The target is the biotin carboxyl carrier protein subunit of acetyl-CoA carboxylase from Bacteroidota, or possibly one domain of it. The site spans a largely hydrophobic face of strands, along with nearby helices and loops.

Target sequence: MKEDLFSLEVDSNQVFSFGTEDLKNLDLVSTPEGDYHIIHDSKSIEVRIIKSDLNNKTYTIEMDGVEHTVRIKGKLDLLIDKMGLSKIDVQEVQYIHAPMPGLILDLMVKEGQEVNENDALLILEAMKMENVIKSPRKGIIRSIPVEKGEAIDKSTLLIEFEK

The starting design is a helical minibinder of 89 residues: NKAYELYLEFFDDLKNSPDPYLRRKEKKYYKKFKKAKSPEEAFEVIKELVREILIYQQSPEFAEYMEKYGAKIDILYALFALVNGILNN

All structures and binding outcomes here are computed estimates, and none has been measured. Each swap is made on the baseline, the best design so far, and is carried forward only if it improves predicted binding.

Is the F80Y design worse at binding than the baseline? Phe80, in the binder's fourth helix, rests against target Phe18, Asp22 and Leu26.

Prediction: No, they're comparable. Tyrosine keeps those partners and adds target Leu23, so the two rings probably do much the same job in this setting.

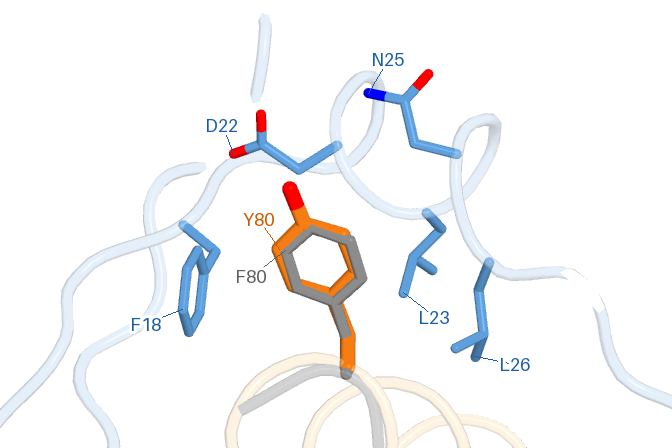
F80Y is shown near target Phe18, Asp22 and Leu26, with the old side chain gray, the new one orange and target residues blue. Each close-up shows one of several predicted models, with close polar atoms joined by dashes; the text goes by what most predictions agree on, which may be fewer bonds.

Would dropping F10N mean missing a better binder? Phe10, in the binder's first helix, touches target Leu76 and Met83.

Prediction: No, drop it; binding declines. Asparagine reaches only target Leu79, and neighboring contacts rearrange. A small polar group is probably a poor substitute for a ring against this greasy helix.

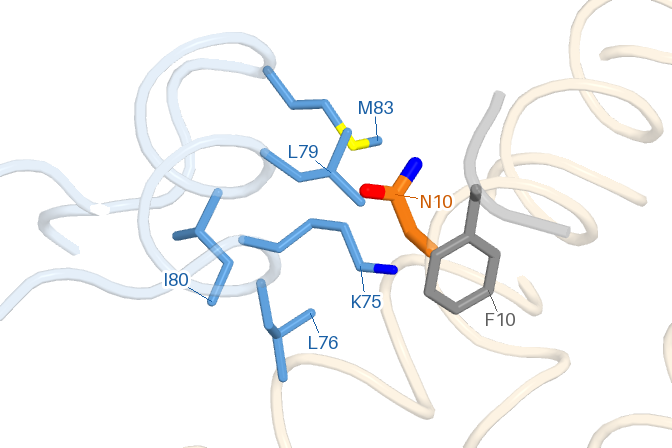
F10N is shown with target Leu76, Leu79 and Met83.

Does D13H improve binding? One turn along, binder Asp13 lies against target Lys75 and Leu79.

Prediction: No, it's roughly neutral. Histidine keeps both and adds target Leu76, which binder Leu14 lets go. The negative charge appears dispensable.

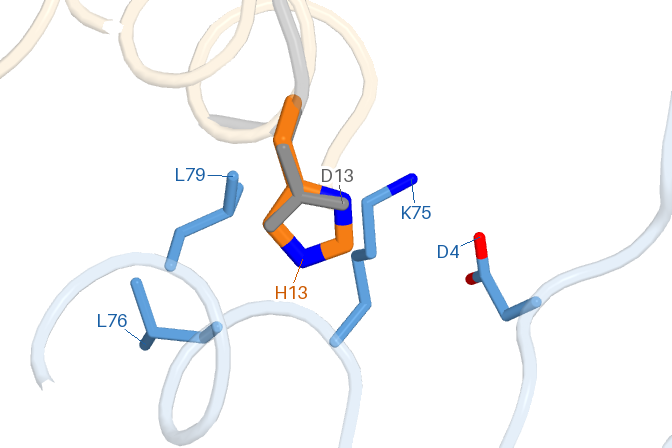
D13H is shown near target Lys75, Leu76 and Leu79, with the old binder laid onto the new pose.

Does the I86P design bind less well than the baseline? Binder Ile86, late in the fourth helix, contacts target Met63 and His68.

Prediction: No, they're comparable. Proline only grazes target Val10, and binder Leu87 loses contacts too. Proline usually disrupts helices, but may cost little so near the chain's end.

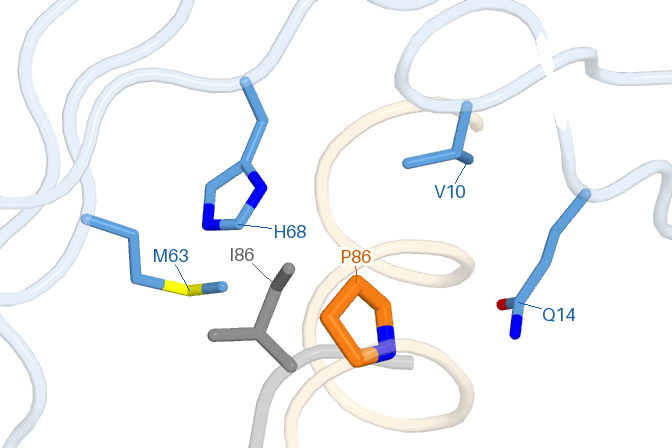
I86P is shown with target Val10, Met63 and His68.

Would leaving out Y77L mean missing a better binder? Tyr77, in the binder's fourth helix, meets target Phe6, Gly19, Thr20 and Leu23.

Prediction: Yes, keep it; it binds better and becomes the baseline. Leucine retains just target Phe6 and Leu23, while binder Gln58 gains a hydrogen bond to target Asn56. A compact nonpolar side chain may fit this hydrophobic pair better than a long, hydroxyl-tipped ring.

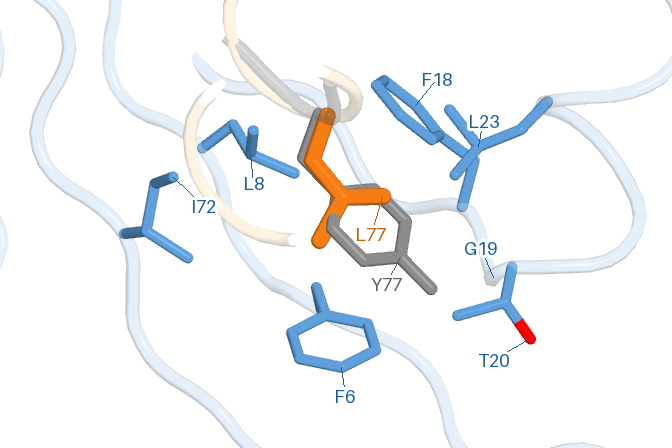
Y77L is shown with target Phe6, Gly19, Thr20 and Leu23.

Does L82A improve binding? Binder Leu82 nestles among Val10, Ile61, Met63, His68 and Val70 on the target's strands.

Prediction: No, it makes binding worse. Alanine reaches only target Met63, probably leaving a hydrophobic pocket underfilled.

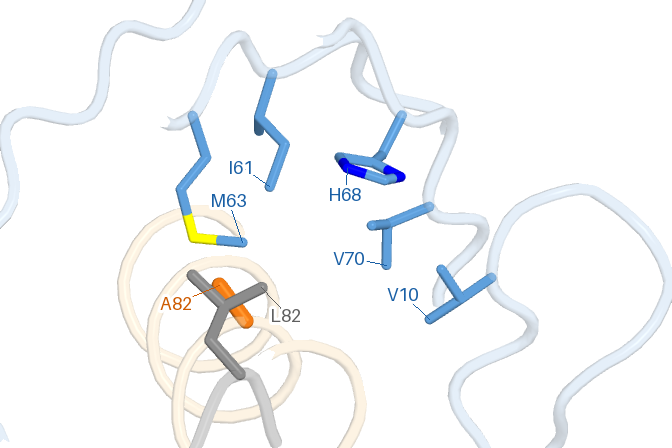
L82A is shown with target Val10, Ile61, Met63, His68 and Val70.

Is the L87I design a weaker binder than the baseline? Leu87, near the binder's end, touches target His40, Ile45 and Met63.

Prediction: No, they're comparable. Isoleucine keeps only target His40, suggesting that the other contacts at this tip contribute little.

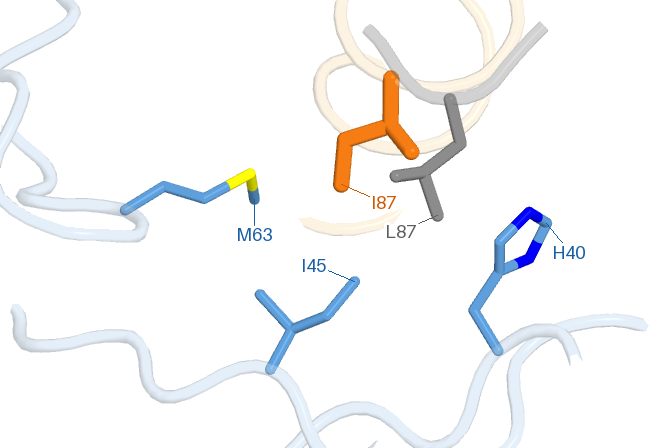
L87I is shown with target His40, Ile45 and Met63.

Would skipping L6M mean passing over a better binder? Leu6, in the binder's first helix, leans on target Lys82 and Met83.

Prediction: No, it binds about the same. Methionine holds both partners, as might be expected of a similarly sized nonpolar side chain.

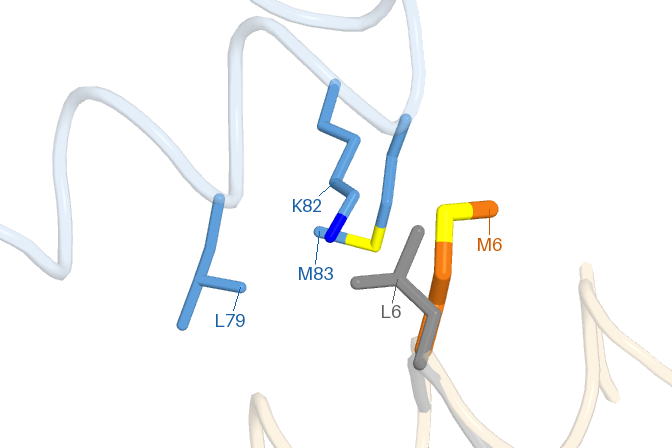
L6M is shown with target Lys82 and Met83.

Does A63F improve binding? Binder Ala63, early in the fourth helix, just brushes target Leu54 and Asn55.

Prediction: No, it makes binding far worse. Phenylalanine meets target Pro99 instead, and binder Gln57, Gln58 and Ser59 lose their hydrogen bonds to target Asp77, Asn56 and Asn55, respectively. The bulky ring seems to force a different pose, breaking this polar network.

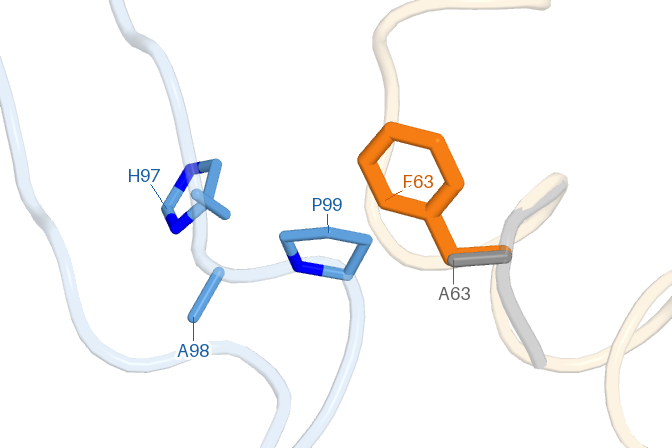
A63F is shown near target His97, Ala98 and Pro99, with the old binder laid onto the new pose.

Is the F80W design worse at binding than the baseline? Binder Phe80 now touches target Phe18, Asp22, Leu23, Asn25 and Leu26.

Prediction: Yes, worse. Tryptophan makes a hydrogen bond to the backbone of target Asp22 but gives up Asn25 and Leu26. The larger ring probably fits less well, and the new bond does not appear to compensate.

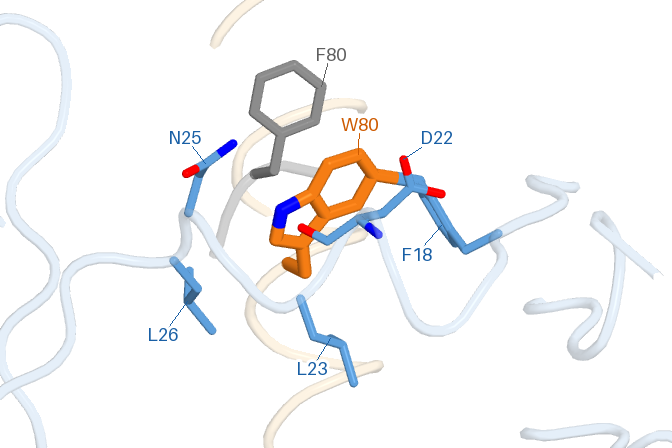
F80W is shown with target Phe18, Asp22, Asn25 and Leu26.

Would dropping I46Q mean missing a better binder? Ile46, in the binder's third helix, contacts target Met83.

Prediction: No, it binds about the same. Glutamine still meets that methionine, perhaps using the nonpolar stem of its side chain.

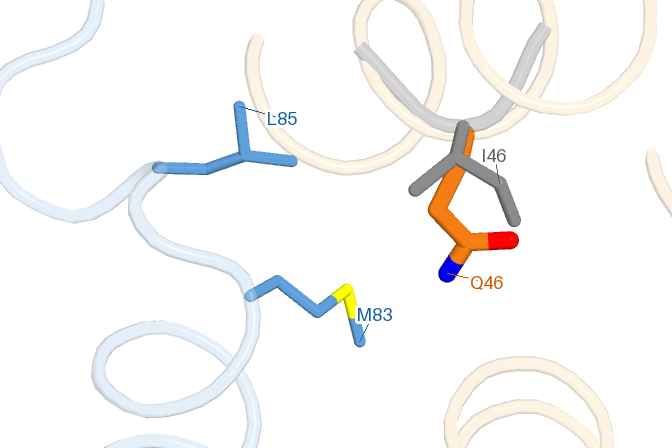
I46Q is shown with target Met83 and Leu85.

Does F80V improve binding? The ring of binder Phe80 spans target Phe18 and the stretch from Asp22 to Leu26.

Prediction: No, it weakens binding. Valine keeps most partners but loses target Asn25, and binder Leu76 and Leu82 shed contacts too. A short, branched side chain likely fills this space less fully than a six-membered ring, and valine is also less suited to a helix.

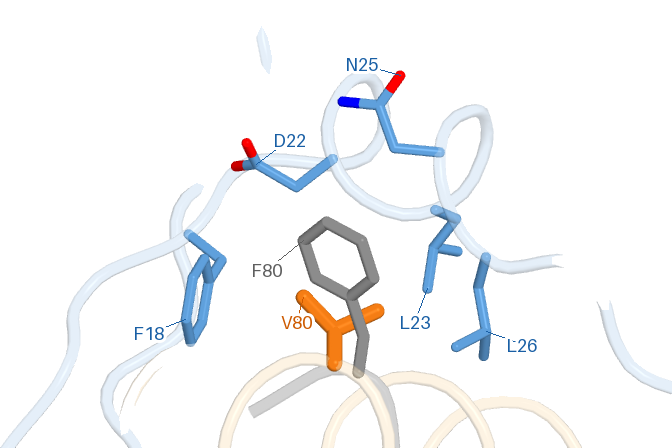
F80V is shown with target Phe18, Asp22, Asn25 and Leu26.

Does the A81L design bind less well than the baseline? Binder Ala81 faces Leu8 and Phe18 on the target's strands.

Prediction: Yes, it binds worse. Leucine finds no stable contact with the target, and binder Leu76 and Phe80 lose contacts as well. There is probably too little room for it where the helix lies close to the strands.

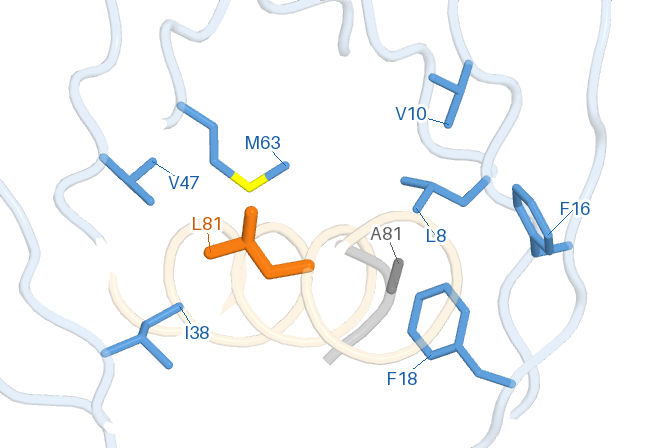
A81L is shown with target Leu8, Val10, Phe16 and Phe18.

Would setting L14V aside cost us a better binder? Leu14, in the binder's first helix, touches target Leu76.

Prediction: No, it binds about the same. Valine scarcely reaches that leucine, but binder Asp13 picks up the contact, which may offset the loss.

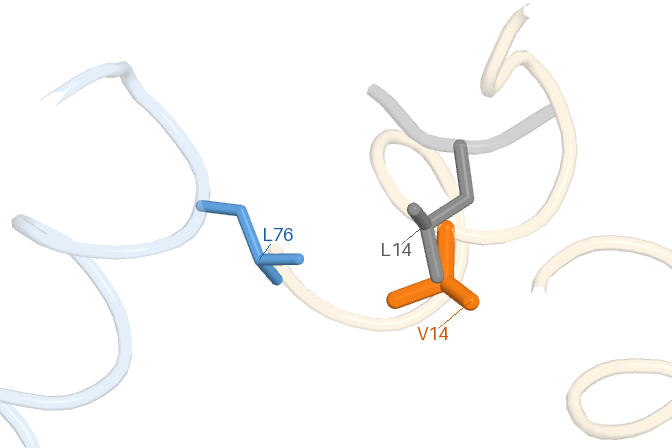
L14V is shown with target Leu76.

Does F80Y improve binding on the current baseline? Here binder Phe80 contacts target Phe18, Asp22, Leu23, Asn25 and Leu26.

Prediction: Yes, and this design becomes the baseline. Tyrosine keeps all those partners, and elsewhere binder Arg51 gains a salt bridge to target Glu92. Its ring may preserve the fit while its hydroxyl suits the polar rim. The same swap is neutral without Y77L, so the benefit seems to depend on binder Leu77, one turn away, though the contacts don't show why.

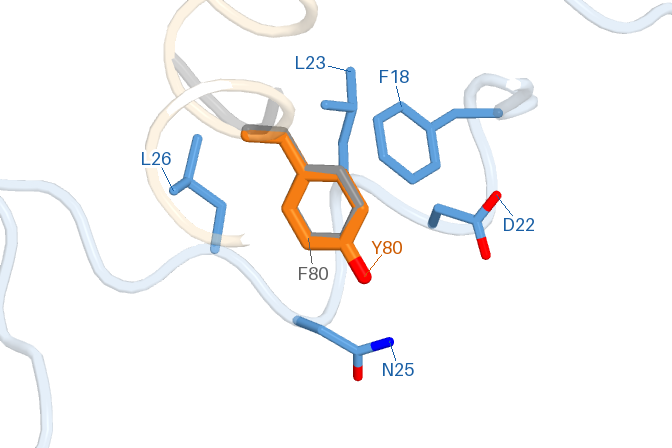
F80Y is shown with target Phe18, Asp22, Leu23, Asn25 and Leu26.

Is the V83F design worse at binding than the baseline? Binder Val83 sits against Ile38 on a target strand.

Prediction: Yes, worse. Phenylalanine adds target Leu26 and His40, but binder Asn84 leaves target Phe18 and binder Asn88 loses its hydrogen bond to target His40. The extra bulk may nudge the helix end out of place.

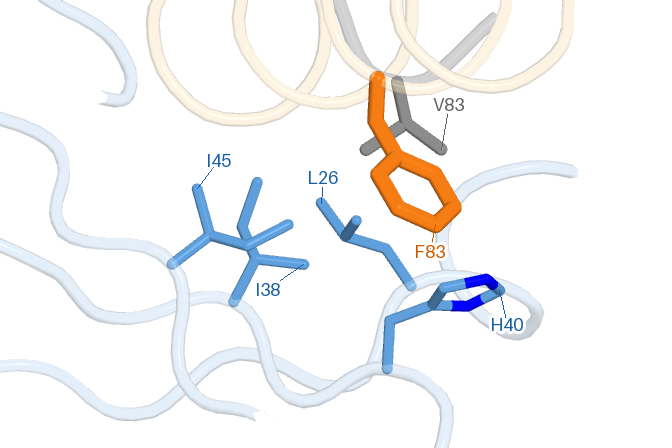
V83F is shown with target Leu26, Ile38 and His40.

Would dropping L82I mean missing a better binder? Binder Leu82 currently touches target Ile61, Met63, His68 and Val70.

Prediction: No, it binds about the same. Isoleucine keeps the same partners. Taken with L82A, this suggests that nonpolar volume matters more here than branching.

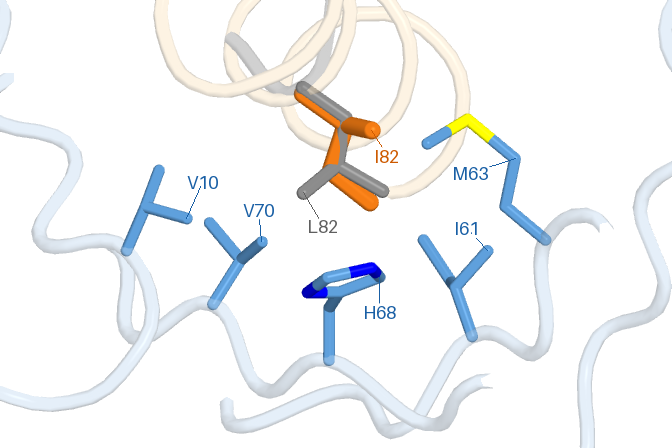
L82I is shown with target Ile61, Met63, His68 and Val70.

Does E26Q improve binding? Glu26, in the binder's second helix, has no lasting contact with the target.

Prediction: No, it's roughly neutral. Glutamine has none either, so the position is probably too remote to matter.

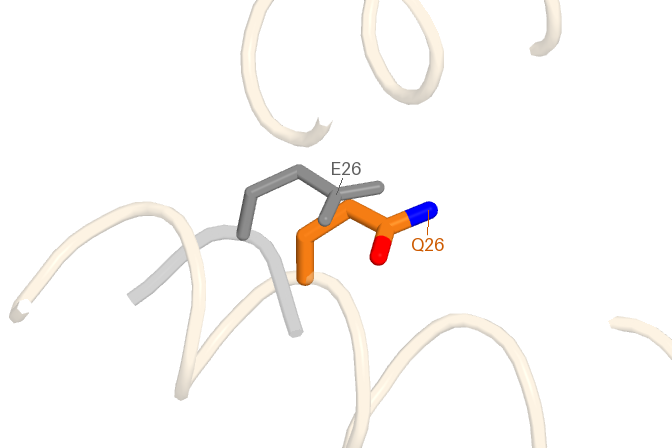
E26Q is shown with no target residue close enough to draw.

The best design overall is Y77L+F80Y, which is predicted to bind far better than the start and has a confidently modelled interface.

Final sequence: NKAYELYLEFFDDLKNSPDPYLRRKEKKYYKKFKKAKSPEEAFEVIKELVREILIYQQSPEFAEYMEKYGAKIDILLALYALVNGILNN

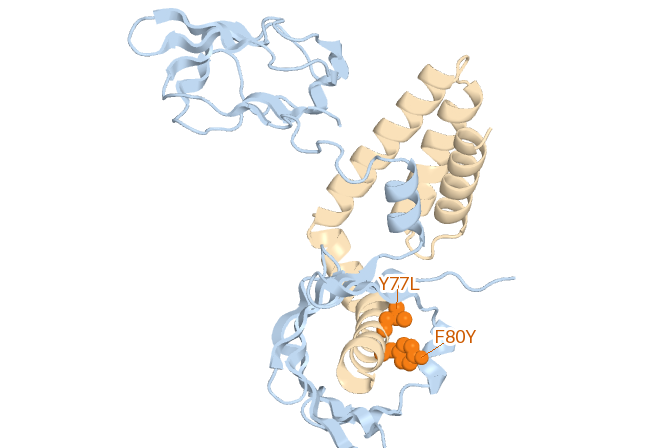
The final complex is shown with the target pale blue, the binder pale orange and the Y77L+F80Y side chains as orange spheres.

Against this target, the predictions favor a binder whose fourth helix lays closely sized hydrophobic side chains along the strands and the adjoining helix. They prefer leucine at binder position 77, against target Phe6 and Leu23, and with it tyrosine at 80, beside target Phe18 and Leu26. Binder position 82 calls for leucine or isoleucine, while alanine at 63 and 81 and valine at 83 fare better than the larger residues tried. They also favor keeping binder Phe10 against target Leu76 and Met83, and probably the hydrogen bonds from binder residues 57 to 59.

Binder positions 6, 13, 14, 26, 46, 86 and 87 tolerate the swaps tried, without predicted gain. The changes expected to hurt are tryptophan or valine at 80, a much smaller side chain at 82, a small polar one at 10, and added bulk at 81, 83 and, above all, 63.